Edits to a minibinder against a Phycisphaerae phosphatase domain

The target is a phosphotyrosine protein phosphatase I domain-containing protein from a Phycisphaerae bacterium.

Target sequence: MTDRPRIMFLCTANSARSQLAEAILRDRAGDEMTACSAGTHPATVHPLAIKVLEEVGINADGLRSTTVEEVLAEGPVTLTIAVCAAASEKCPVVAGEQVQAWPFDDPASCQGDEEARRQAFRTARDQIAQKIDRWLASERS

Starting binder: SENEEALKELEEFYEYVKKNYPNSRYFSTLEAYYAMKRFVGDITKEQLERIKKVFMKALEEEAKERQ

The predicted pose of the binder on its target:
């Protein structure tokens, strides 16, 4: 077991859900574990992901869309958490001992106006934070 | 195509690691990576070589620690 677990949130684009998860985990437990994220086909960090994190005082500085190769080149990963809709026919990841799949709808797929899109990101932020809080409670007990 | 060839080589690499490093803490990450790449079908030979190099370095270092 390493001194400090390194948790990688994995999705395709690494633009929204995995960025939210990384920032929230770092905010909640950054002194206990290292949070990072990657995409299998990285794009750019969605501006609304940064915005909704800042709305609740969570630091979004330094968030980047990165490859799995880049994350692994910096050191070992203790746990990979795939961030996708597990109920979706399009999420191929099967949970195992050192891989989890956390289902969240993609807030970037919202087709509403700017306020509706921002609210979709707030909902995703809050759902991800709730999952992280529950997961941390189970890890600390 | 080049994409199809790279994906087949990724599958071969996944099977190699499954056979030779089944208890590695890195195997589950490789499995998730492979599953997502197989579903999307979007990998280049350059990406394949980078990911294989990084995983093999990690796997070999872990194996030395366990000896």
């Amino acid at each position: 077991m390493t001194d400090r677990p390194r948790i990688m949130f994995l999705c395709t684009a690494n633009s929204a859900r995995s960025q939210l998860a990384e920032a929230i985990l770092r905010d909640r437990a950054g002194d206990e574990m290292t949070a990072c994220s990657a995409g299998t086909h990285p794009a750019t960090v969605h501006p609304l992901a940064i915005k909704v994190l800042e709305e609740v005082g969570i630091n979004a500085d330094g968030l980047r869309s990165t490859t799995v190769e880049e994350v692994l080149a910096e050191g070992p990963v203790t746990l990979t958490i795939a961030v996708c809709a597990a109920a979706s026919e399009k999420c191929p990841v099967v949970a195992g001992e050192q891989v989890q799949a956390w289902p969240f709808d993609d807030p970037a797929s919202c087709q509403g106006d700017e306020e509706a899109r921002r609210q979709a990101f707030r909902t995703a932020r809050d759902q991800i934070a709730q999952k992280i809080d529950r997961w941390l409670a189970s890890e600390r007990s | 195509s080049e994409n199809e060839e790279a994906l087949k080589e990724l599958e071969e690499f996944y099977e190699y690691v499954k056979k030779n490093y089944p208890n590695s803490r890195y195997f589950s990450t490789l499995e998730a990576y492979y599953a997502m790449k197989r579903f999307v079908g979007d990998i280049t030979k350059e990406q394949l070589e980078r990911i294989k190099k990084v995983f093999m370095k990690a796997l070999e270092e872990e194996a030395k620690e366990r000896q």

All structures and binding outcomes here are computed from models of the complex, not measured.

(1) The first round makes I51R in the binder's third helix, where isoleucine rests against target V68 and E69. The I51R form is predicted to grip the target far less tightly. No reliable placement emerges for it. Although arginine could in principle pair with E69, a long, charged side chain probably fits poorly beside the hydrophobic V68.

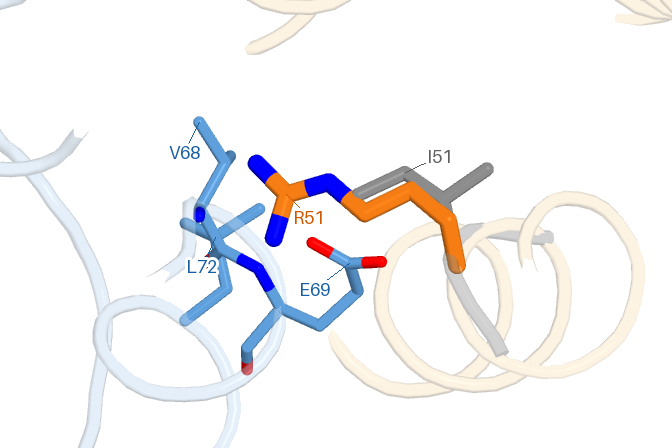
I51R laid onto the earlier design's pose near target V68, E69 and L72, with the old side chain gray, the new one orange and target residues blue. Each close-up shows one of several predicted models, with close polar atoms joined by dashes; the discussion ignores those that don't recur across predictions.

(2) F39A removes a ring in the binder's second helix that touches target P92. Its predicted effect on binding is negligible, and the starting design remains the incumbent. Alanine still reaches P92, which suggests that this contact does not need a large side chain.

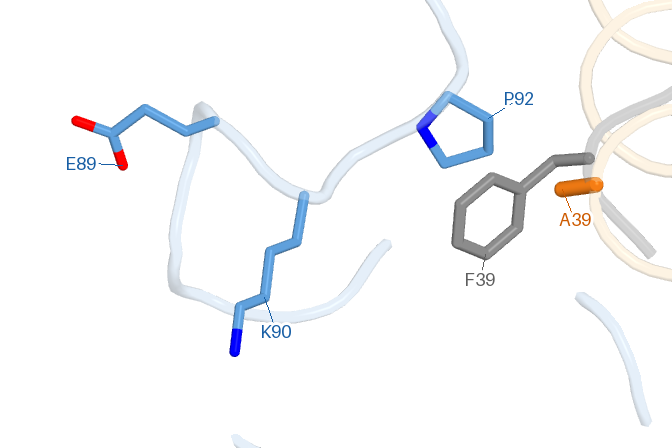
F39A beside target E89, K90 and P92.

(3) This round combines S28Q, in the second helix, with I51Y. The serine lies against target Q98 and V99, and the isoleucine against target V68 and E69. Once both edits are introduced, the binder is predicted to become weaker, and neither is kept. The complex has no dependable modelled arrangement. Both replacements are larger and might crowd the interface, but their effects cannot be separated.

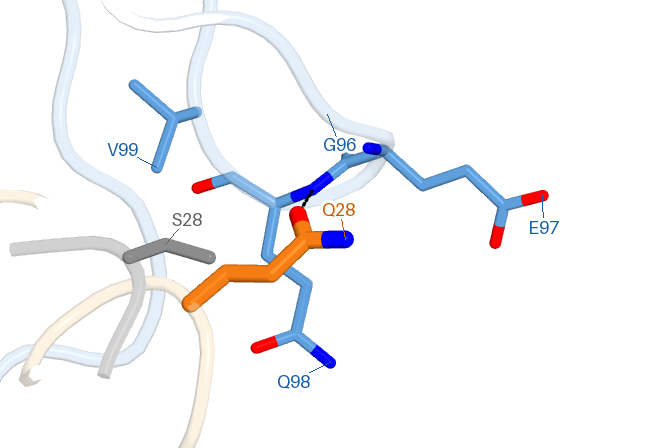
S28Q with target G96, E97, Q98 and V99.

(4) V40I enlarges a valine in the binder's second helix that has no steady contact with the target. For the binder carrying V40I, predicted association is on par with the incumbent, which stays. Isoleucine now touches target T12, but a little extra hydrocarbon against this polar loop residue seems to be worth little.

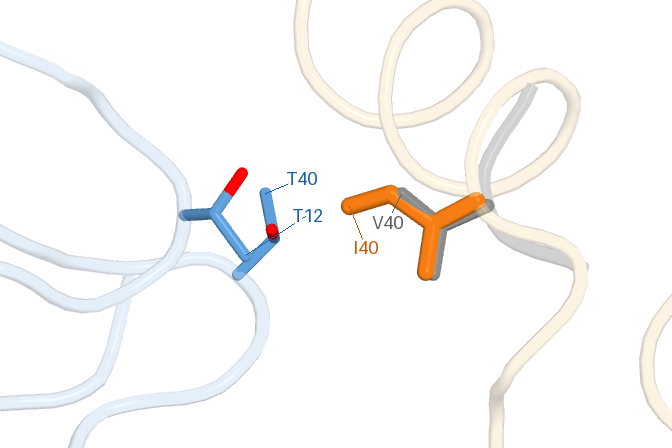
V40I beside target T12 and T40.

(5) N3S replaces an asparagine in the binder's first helix that makes no lasting target contact. In the prediction it neither helps nor hurts binding, and it is set aside. Serine makes no steady contact either, as expected for a position away from the interface.

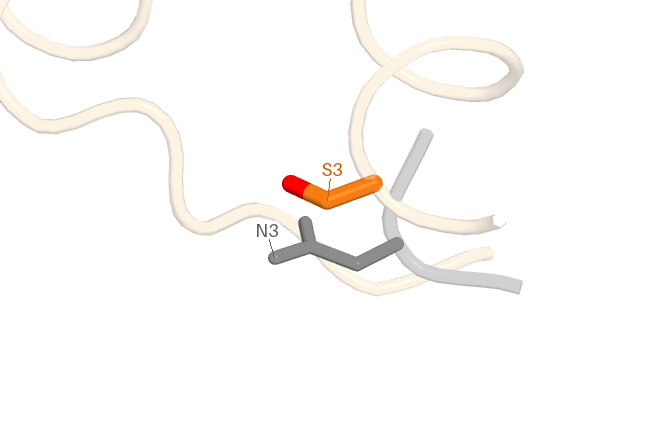
N3S, with no target residue close enough to be drawn.

(6) V40E puts an acidic side chain in place of the binder's valine, which has no steady partner on the target. The V40E variant is predicted to be a much stronger binder and becomes the incumbent. Glutamate lies against target T12 and hydrogen-bonds to both T12 and T40 of the target. Its carboxylate probably suits these loop threonines because it can accept hydrogen bonds, which neither valine's nor isoleucine's side chain can do.

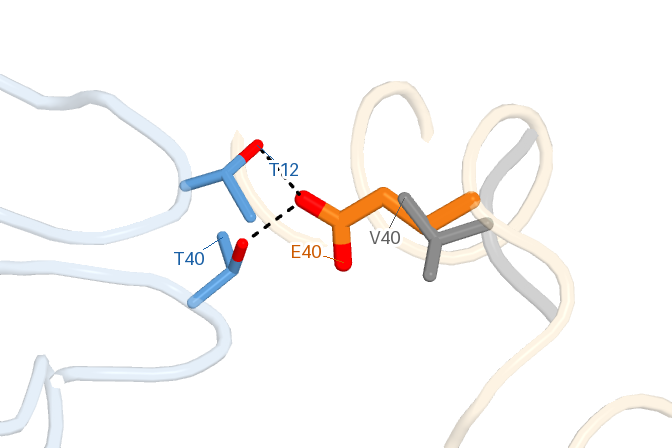
V40E with target T12 and T40.

(7) M36A shortens a methionine in the binder's second helix that contacts target L10, C11, T40 and V93. The M36A form is predicted to hold the target far less tightly and is discarded. Alanine retains only target T40. Elsewhere, binder R25 loses target P76, binder T29 loses target L72, and binder S28 loses its hydrogen bond to target Q98. Methionine appears to fill a largely hydrophobic recess and thereby steady the rest of the helix.

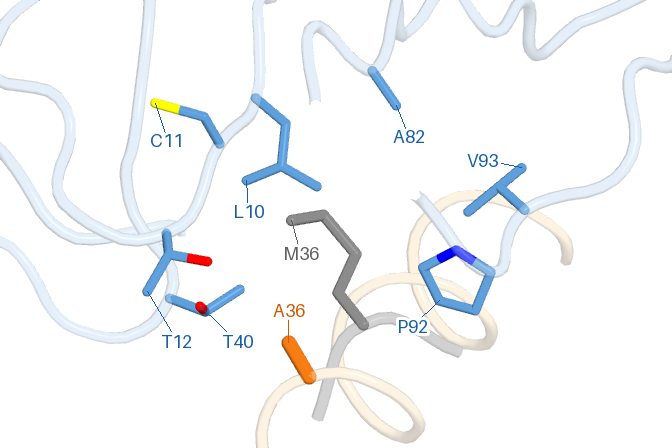
M36A among target L10, C11, T12, T40, A82, P92 and V93.

(8) S28L replaces a binder serine that, in the incumbent, touches and hydrogen-bonds to target Q98. The edit is predicted to be strongly unfavorable and is dropped. Leucine contacts target Q98 and V99 but cannot make the side-chain hydrogen bond, and binder R25, T29 and A32 lose target P76, L72 and V93, respectively. Its bulk may prevent this end of the helix from seating closely.

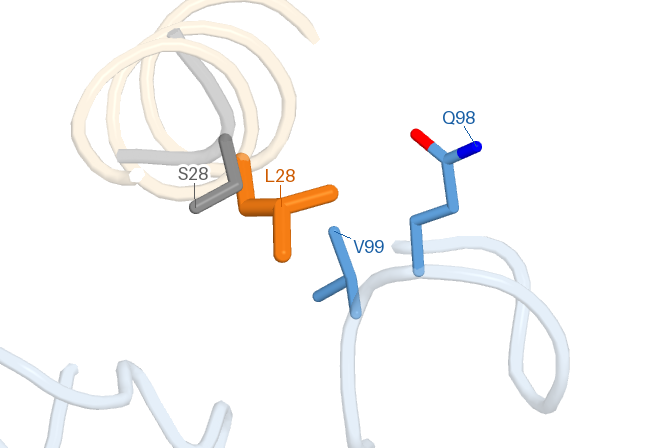
S28L beside target Q98 and V99.

(9) E40P exchanges the binder glutamate that hydrogen-bonds to target T12 and T40 for proline. With E40P introduced, the binder is predicted to become much weaker, so glutamate stays. Proline has no steady target contact, binder S28 loses its hydrogen bond to target Q98, and binder A32 loses target V99. Besides removing the carboxylate, proline may distort the end of the helix, since it lacks a backbone amide hydrogen.

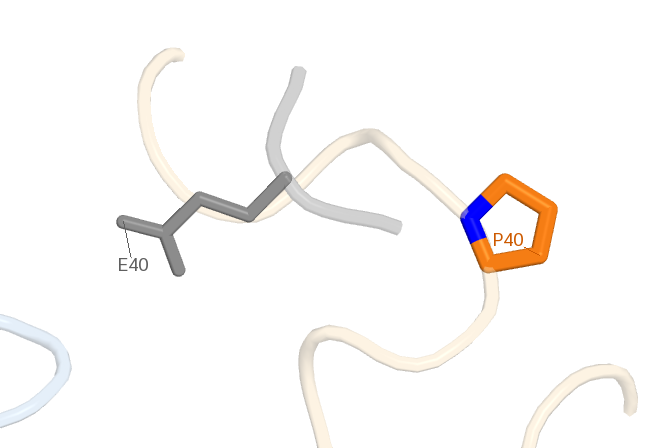
E40P, with the old binder laid onto the new pose and no target residue close enough to be drawn.

(10) V54T alters a valine in the binder's third helix that sits against target E69 and L72. Predicted association for this binder is favored over the incumbent, and V54T is carried forward alongside V40E. Threonine keeps the contact with E69 but not with L72. A hydroxyl on a side chain of similar size may be more comfortable next to the acidic E69, but no new hydrogen bond appears, and the contacts alone do not explain the gain.

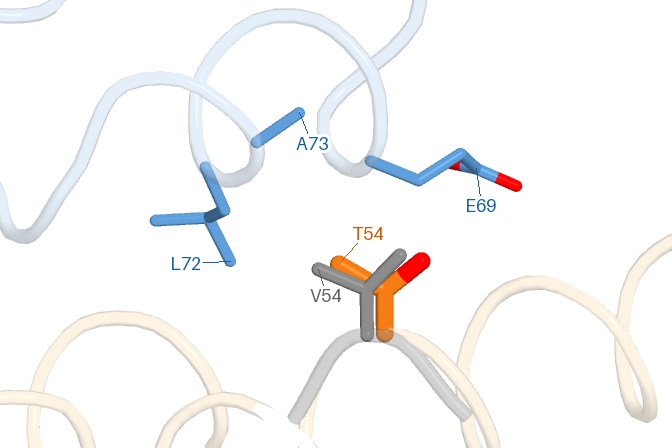
V54T near target E69, L72 and A73.

(11) Q47I replaces a glutamine in the binder's third helix that hydrogen-bonds to the backbone of target T40. The edit is predicted to hurt binding severely and is not retained. Isoleucine finds no steady partner, and the binder shifts: its Y26 leaves target G75, its T29 leaves target L72, and its S28 no longer hydrogen-bonds to target Q98. The glutamine's amide probably helps fix the binder's orientation, a role that a hydrocarbon cannot take over.

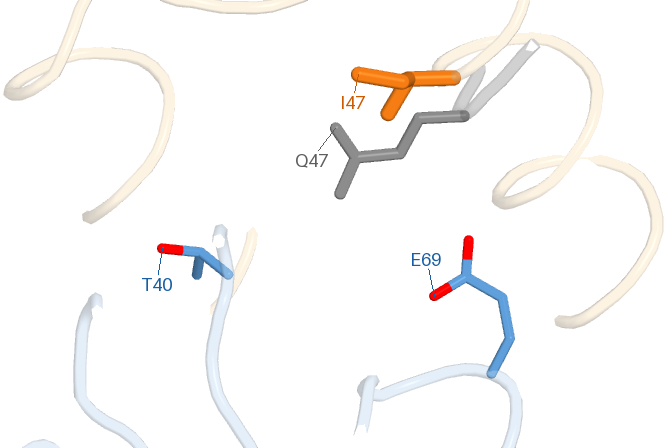
Q47I with target T40 and E69.

(12) I51K and T54M are made together in the binder's third helix, where the isoleucine touches target V68 and E69 and the threonine touches E69. The double variant is predicted to be a far weaker binder than the incumbent, and both edits are dropped. It cannot be placed on the target with confidence. Lysine may share arginine's apparent difficulty beside V68, but the longer methionine could also be responsible.

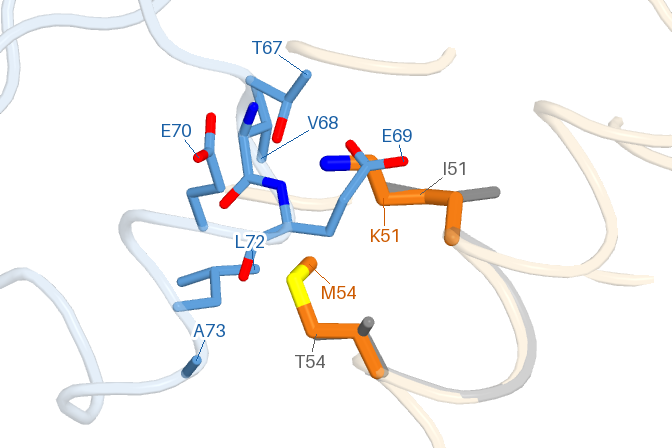
I51K and T54M laid onto the earlier design's pose, with target T67, V68, E69, E70, L72 and A73.

(13) E40Q converts to an amide the binder carboxylate that hydrogen-bonds to target T12 and T40. The E40Q form is predicted to grip much less tightly, leaving the incumbent in place. Modelling yields no trustworthy bound position. Because glutamine has nearly the shape of glutamate, the negative charge, or the pair of accepting oxygens, is likely what matters here.

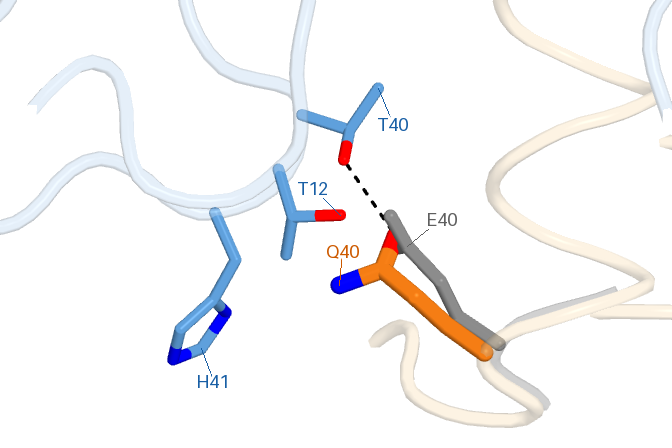
E40Q near target T12, T40 and H41.

(14) M36V substitutes a short, branched side chain for the binder methionine that reaches target L10, C11, T40 and V93. The predicted effect is highly unfavorable, and methionine is kept. Valine touches only target L10 and T40. Binder A32 gains target T80 and binder T54 gains target L72, while binder Y26 and S28 lose target G75 and Q98, respectively. Taken with M36A, this suggests that the recess needs reach as well as hydrophobicity.

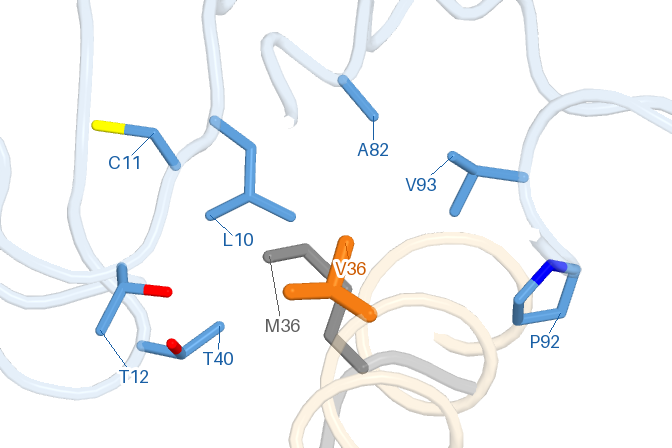
M36V among target L10, C11, T12, T40, A82, P92 and V93.

(15) This round pairs S28P and K37L in the binder's second helix. The serine touches and hydrogen-bonds to target Q98, while the lysine lies against target T40 and hydrogen-bonds to its backbone. Once both are introduced, the binder is predicted to become much tighter, and it takes over as the incumbent. P28 and L37 keep their respective partners without the hydrogen bonds. Binder Y33 gains a contact and a hydrogen bond with target E69, binder E40 settles against target T40, and binder I51 loses target V68 and E69. Compact proline may stabilize the first turn of the helix, and leucine may suit the threonine's methyl group, but neither edit can be credited alone.

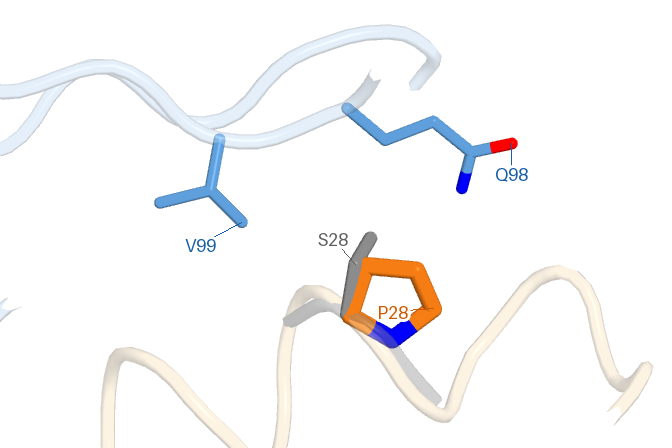
S28P beside target Q98 and V99.

(16) A35D adds a charge in the binder's second helix, where alanine touches target P92 and V93. For the binder carrying A35D, predicted association is about level with the incumbent, and the edit is not adopted. Aspartate keeps V93 but not P92, and binder T29 loses its hydrogen bond to target T80. The position may be exposed enough to tolerate a charge without profiting from it.

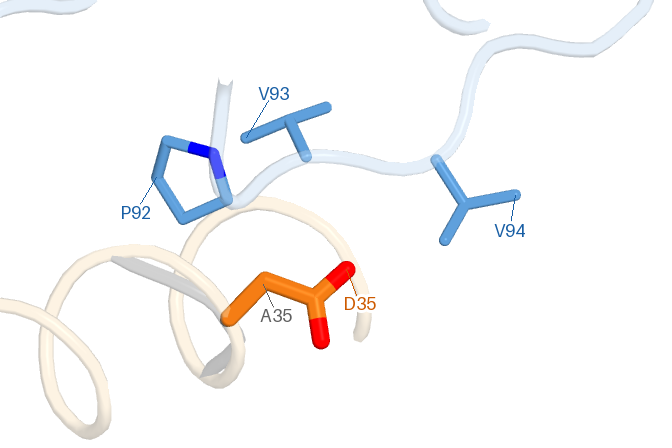
A35D with target P92, V93 and V94.

The best design overall is that of round 15, which carries S28P, K37L, V40E and V54T. It has a confidently modelled interface and is predicted to bind far better than the starting design.

Final binder: SENEEALKELEEFYEYVKKNYPNSRYFPTLEAYYAMLRFEGDITKEQLERIKKTFMKALEEEAKERQ

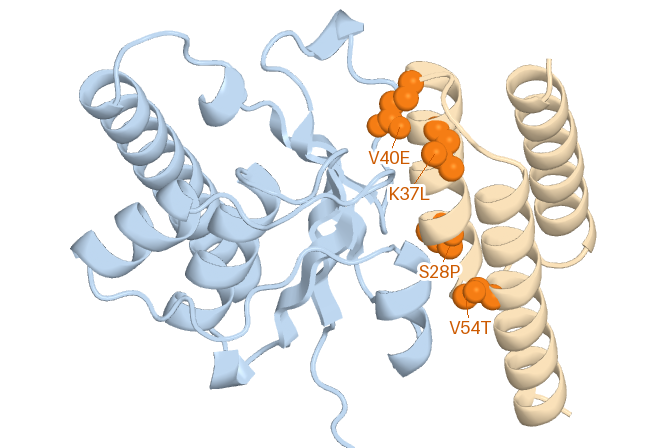
The final complex, with the target pale blue, the binder pale orange and the side chains that differ from the start as orange spheres.

Against this target, the predictions favor a long hydrophobic side chain flanked by well-placed polar groups. Binder M36 reaches target L10, C11 and V93, and should not be shortened to alanine or valine. Binder position 40 wants glutamate, which in the final model hydrogen-bonds to target T12, T40 and H41, while binder Q47 supplies an amide for the target's T40 backbone and H41. Near target E69, threonine is preferred to valine at binder position 54. Binder P28 and L37 are favored as a pair, and with them binder Y33 hydrogen-bonds to target E69.

The predictions discourage glutamine or proline at binder position 40, isoleucine at 47 and leucine at 28. Binder I51 is best left alone, since every variant placing a long basic or aromatic residue there fares worse, although only arginine is tried singly and the isoleucine no longer contacts the target in the final model. Binder positions 3, 35 and 39 appear tolerant, at least of the replacements tried.